Side-chain replacements in a minibinder against a tail assembly chaperone

The target was a tail assembly chaperone from Stappiaceae.

Target sequence: MSQKTTPVELTLEEPVEHGGKTFDKLTFARKRKVRDLVAADDYKSILQKTGAVYASMAGVPAEVILDLDADDYANLEEQVAPLMGKSWEDVKMGFLTEEAASYGMQTAVQAELAKRAKASD

Starting binder sequence: SNLTPSQQRRFDDLRERLREQLKDLSVEDARAGVVGVARRFGQEEKAREAERAELESPAEAAELLVEVFRAML

All structures and outcomes came from computed predictions of the interface, and none was measured.

1. F11L shortened a side chain in binder helix 1 that rested against target M93. The replacement was predicted to destabilize the complex, and the starting binder remained the parent sequence. No reliable pose emerged, suggesting that the ring helped support this particular arrangement.

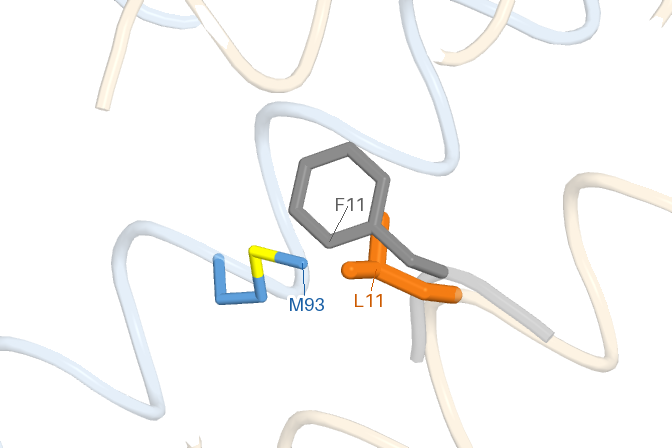
F11L beside target M93, with the old side chain gray, the new one orange and the target residue blue. Throughout, dashed lines are the polar contacts of just the one model drawn; a bond that most other predictions lack is treated as absent in the text.

2. R17T replaced a helix 1 arginine that only grazed target A101. The design was expected to be a stronger binder and became the parent sequence. Threonine also just grazed A101, while binder L73 gained contact with target L96. The local contacts did not explain the gain.

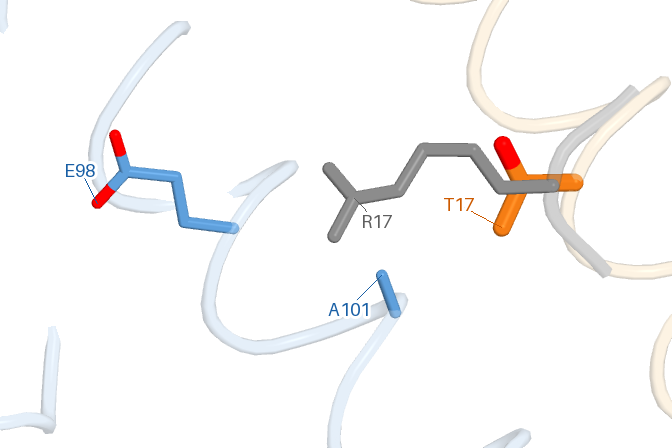
R17T with target E98 and A101.

3. D29A removed a carboxylate from helix 2, where it lay against target A111. It was predicted to stabilize the complex and was kept. The pose shifted: alanine met target A111 and E112, binder L25 reached E112, the binder's S26 backbone hydrogen-bonded to that glutamate, and binder L22 met target M105. Binder R10 lost its salt bridge to target D90, and L14 left target A100 and A101. Removing a negative charge probably eased the approach to E112.

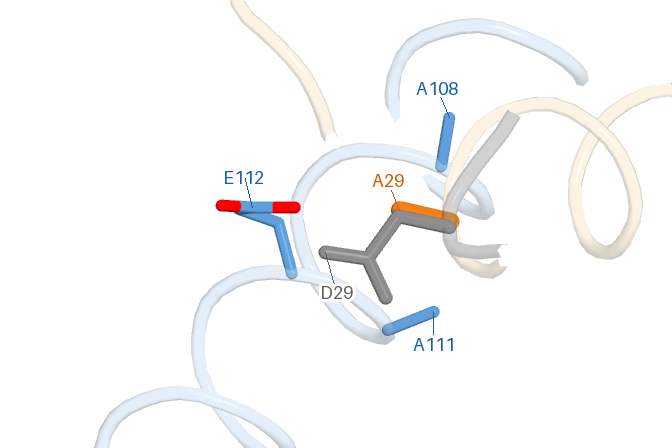
D29A with target A108, A111 and E112, the old binder laid onto the new pose.

4. F11L was made in the shifted pose, where the phenylalanine had no lasting target contact. Predicted stability was about unchanged, and the parent sequence stood. Leucine found no steady partner either, and binder M72 lost contact with target A100. The ring's value apparently depended on the pose.

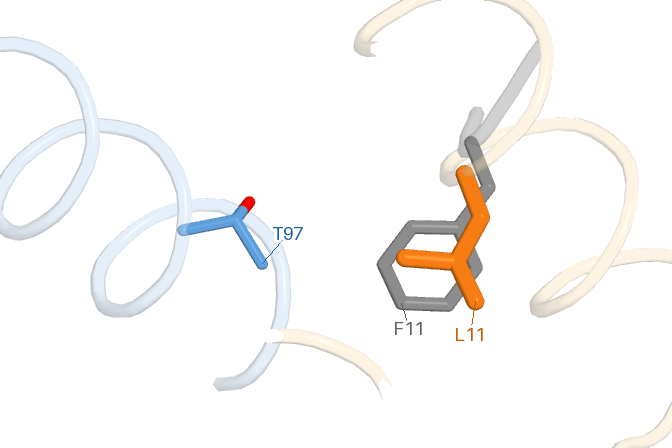
F11L with target T97.

5. S26Y replaced a binder loop serine that touched target K115 and hydrogen-bonded to target E112 through both backbone and side chain. A far weaker binder was expected, so serine stayed. The design could not be placed with confidence, perhaps because tyrosine could not reproduce the serine's short-range hydrogen bonding.

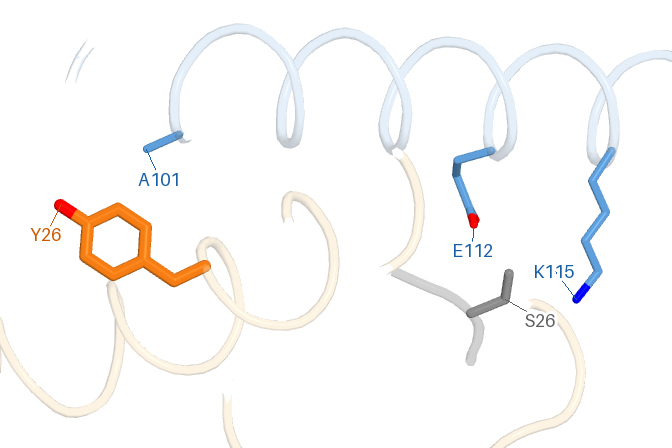
S26Y laid onto the parent's pose, with target A101, E112 and K115.

6. D12E+E28D+G33I+G36K altered helices 1 and 2. Binder D12 had no steady partner, while E28 lightly touched target K115, G33 skimmed target G104, T107 and A108, and G36 brushed target Y103. The set was predicted to destabilize the complex greatly and was dropped. No dependable pose remained. Large side chains in place of glycines may have crowded the target helix, although no replacement was tested alone.

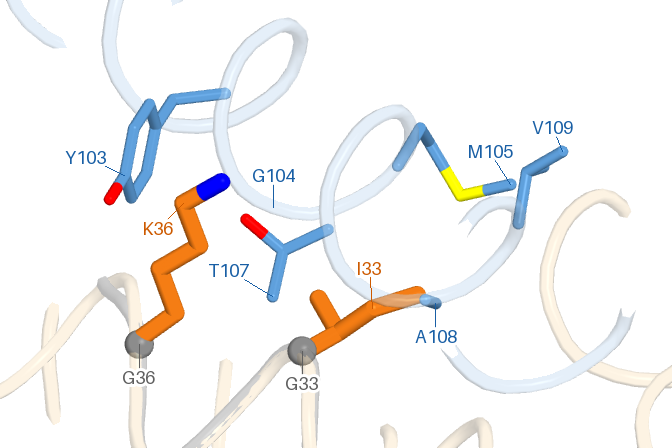
G33I+G36K laid onto the parent's pose, with target Y103, G104, M105, T107, A108 and V109.

7. F69V shrank a helix 4 residue that sat against target A100 and A101. A stronger binder was expected, and valine entered the parent sequence. It contacted target L96, binder L14 and L18 settled on target A101, and binder R10 regained its salt bridge to target D90, though binder M72 lost target A100. The smaller side chain plausibly let helix 1 sit closer.

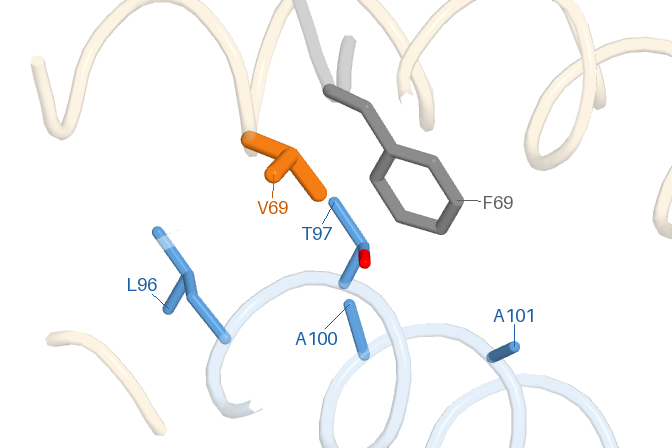
F69V with target L96, T97, A100 and A101.

8. Q21F put a ring in place of a helix 1 glutamine that leaned on target M105. Predicted binding hardly changed, and the replacement was not kept. Phenylalanine reached target M105 and V109, and binder T17 met M105, but binder L18 left target A101. These changes may have cancelled out.

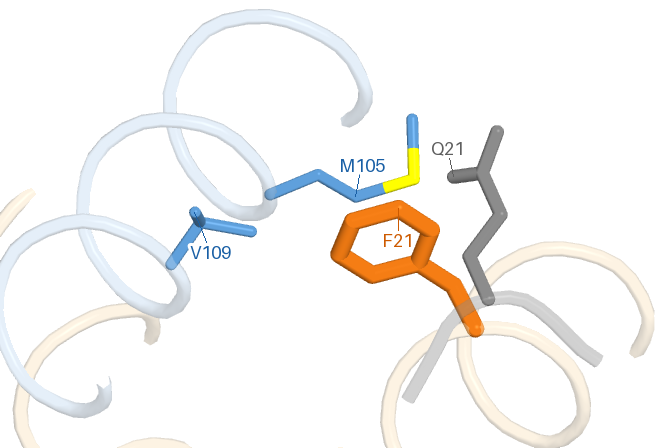
Q21F with target M105 and V109.

9. R40P replaced a helix 2 arginine that formed a salt bridge with target E99 and lay against target Y103. It was predicted to destabilize the complex severely and was discarded. Proline scarcely reached Y103, binder S6 and R10 lost hydrogen bonds to target D90, and binder L14 left target A101. Lacking a backbone amide hydrogen, proline probably distorted the helix.

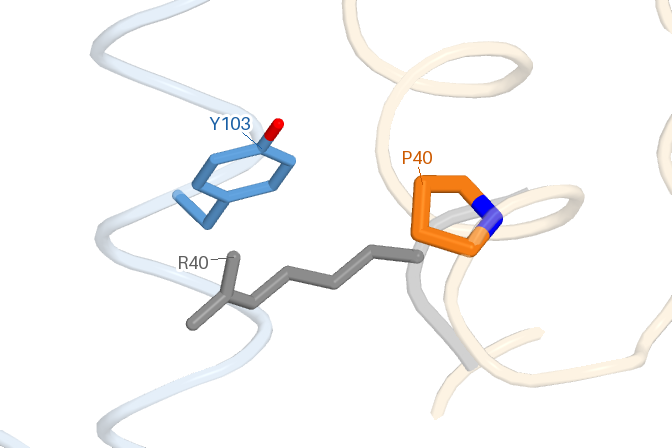
R40P with target Y103, the old binder laid onto the new pose.

10. R10L+D24Y+L25Y+S26W changed helix 1 and the following loop. Binder R10 held target D90 by a salt bridge and a hydrogen bond to its backbone, and touched target M93 and G94. D24 grazed target R116, L25 lay on target A108 and E112, and S26 engaged target E112 and K115. The design was expected to be a much weaker binder and was set aside. It had no trustworthy pose, possibly because polar anchors at both ends of the interface were removed together.

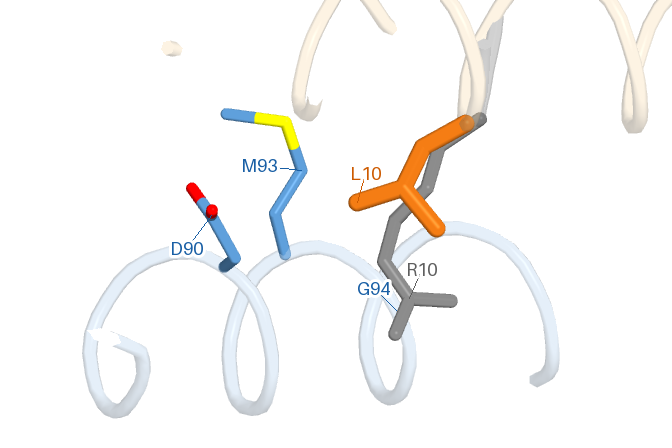
R10L with target D90, M93 and G94.

11. F11L+Q21M+P58T+L65I altered helices 1 and 4. Binder F11 again touched target M93, Q21 contacted target M105, P58 had no steady partner, and L65 skimmed target A100 and G104. Together they were predicted to stabilize the complex, and all were carried forward. L11 and M21 kept the same partners, T58 had none, and I65 grazed A100. Binder Q7 left M93, and R10 lost its hydrogen bond to the backbone of target D90. Methionine may have suited the nonpolar M105, but no single replacement could be credited.

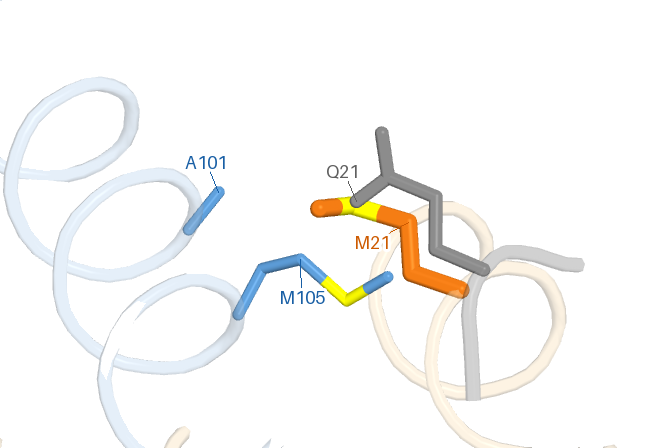
Q21M with target A101 and M105.

12. S26Y was made in the new parent sequence, whose serine still hydrogen-bonded to target E112 and touched target K115. The design was expected to be a far weaker binder and was rejected. Again no reliable pose formed, suggesting that the loop's need for a small polar residue had persisted.

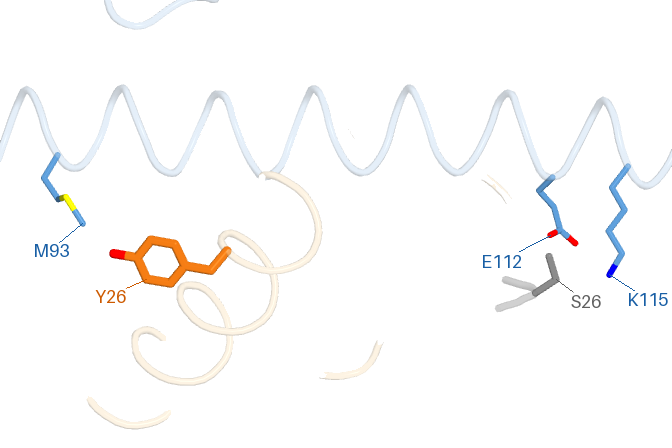
S26Y laid onto the parent's pose, with target M93, E112 and K115.

13. R40N exchanged the arginine contacting target E99 and Y103 for a shorter, neutral amide. Predicted stability stayed about level, and arginine was retained. Asparagine hydrogen-bonded to E99 and still lay against Y103. The salt bridge thus seemed dispensable, so lost charge alone was unlikely to explain the proline result.

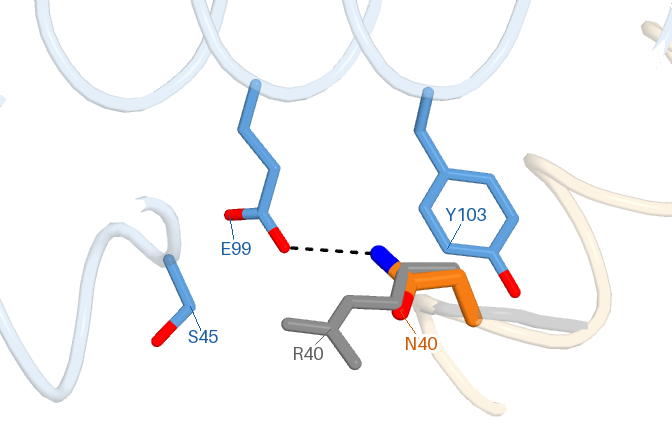
R40N with target S45, E99 and Y103.

14. R10S+L14I+G36F+R40N changed helices 1 and 2. Binder R10 engaged target D90, M93 and G94, L14 rested on target T97 and A101, G36 brushed target Y103 and T107, and R40 met target E99 and Y103. The combination was predicted to destabilize the complex greatly, leaving the parent sequence in place. No convincing pose was found. Since R40N alone was tolerated, the cause probably involved the other replacements.

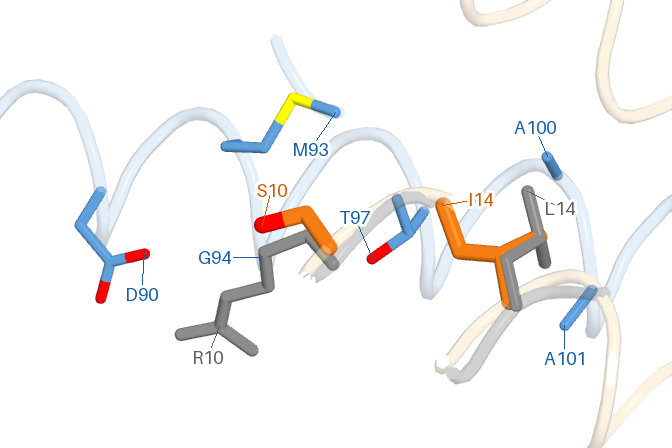
R10S+L14I laid onto the parent's pose, with target D90, M93, G94, T97, A100 and A101.

15. A32S added a hydroxyl to a helix 2 alanine in glancing contact with target T107 and A111. About the same binding strength was expected, and alanine stayed. Serine made the same faint contacts, so its hydroxyl apparently added little.

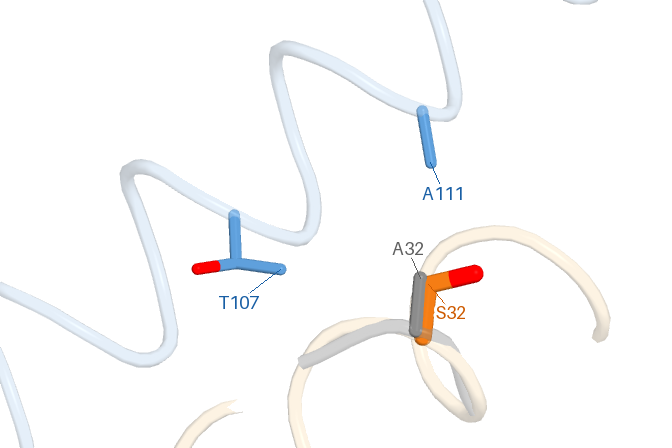
A32S with target T107 and A111.

16. M21Q+S26K+F41M+E44D spanned several binder segments. M21 lay on target M105, S26 engaged target E112 and K115, F41 covered target L96, E99 and A100, and E44 in helix 3 had no steady partner. A much weaker binder was expected, and the set was dropped. Q21 kept M105 and D44 remained free, but K26 only grazed E112 and M41 lost E99. Binder A29 left target A111, while R10 regained its hydrogen bond to the backbone of target D90. The lost serine hydrogen bonds were a likely cause, though S26K was not isolated.

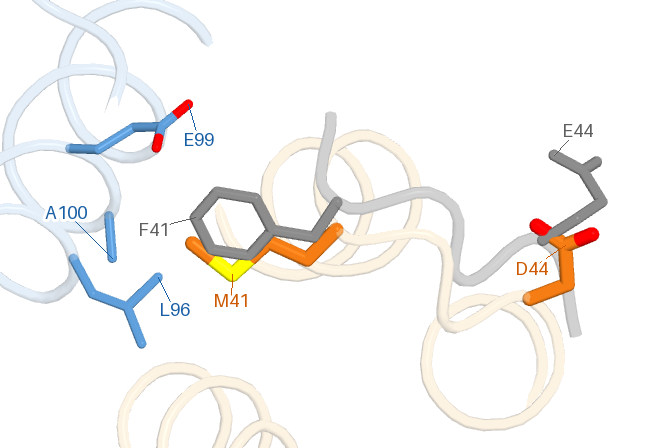
F41M+E44D with target L96, E99 and A100.

The best overall was design 11, carrying F11L+R17T+Q21M+D29A+P58T+L65I+F69V. Its interface was modelled with confidence, and it was expected to be a far stronger binder than the start.

Final binder sequence: SNLTPSQQRRLDDLRETLREMLKDLSVEAARAGVVGVARRFGQEEKAREAERAELESTAEAAELIVEVVRAML

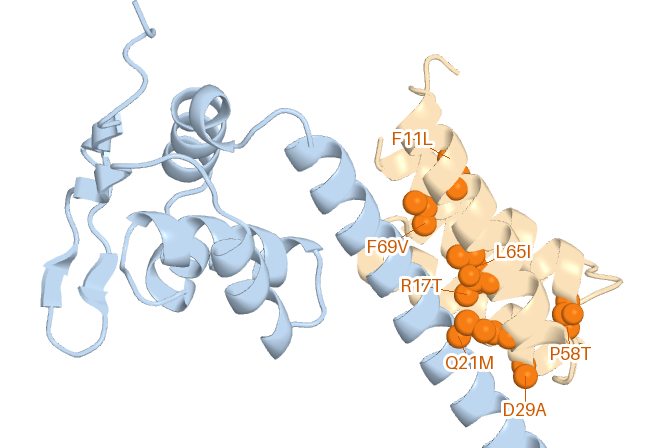
The final complex, with the target pale blue, the binder pale orange and side chains that differ from the start as orange spheres.

The predictions favored a largely nonpolar face along the target helix, with polar anchors at both ends. At one end, binder S6 and R10 held target D90. At the other, binder S26 hydrogen-bonded to target E112, binder E28 paired with target K115, and a small, uncharged residue suited position 29. Between them, binder L11, L14, L18, M21 and L25 followed the target from M93 to E112, while binder V37, F41, V69, M72 and L73 covered target M93, L96, A100 and Y103. Valine was preferred to phenylalanine at binder position 69, position 21 accepted varied side chains, and either arginine or asparagine at 40 could engage target E99. The predictions argued against aspartate at 29, a bulky residue at 26 and proline at 40. Less certainly, because the evidence came from combined replacements, they also argued against removing binder R10 or enlarging G33 and G36.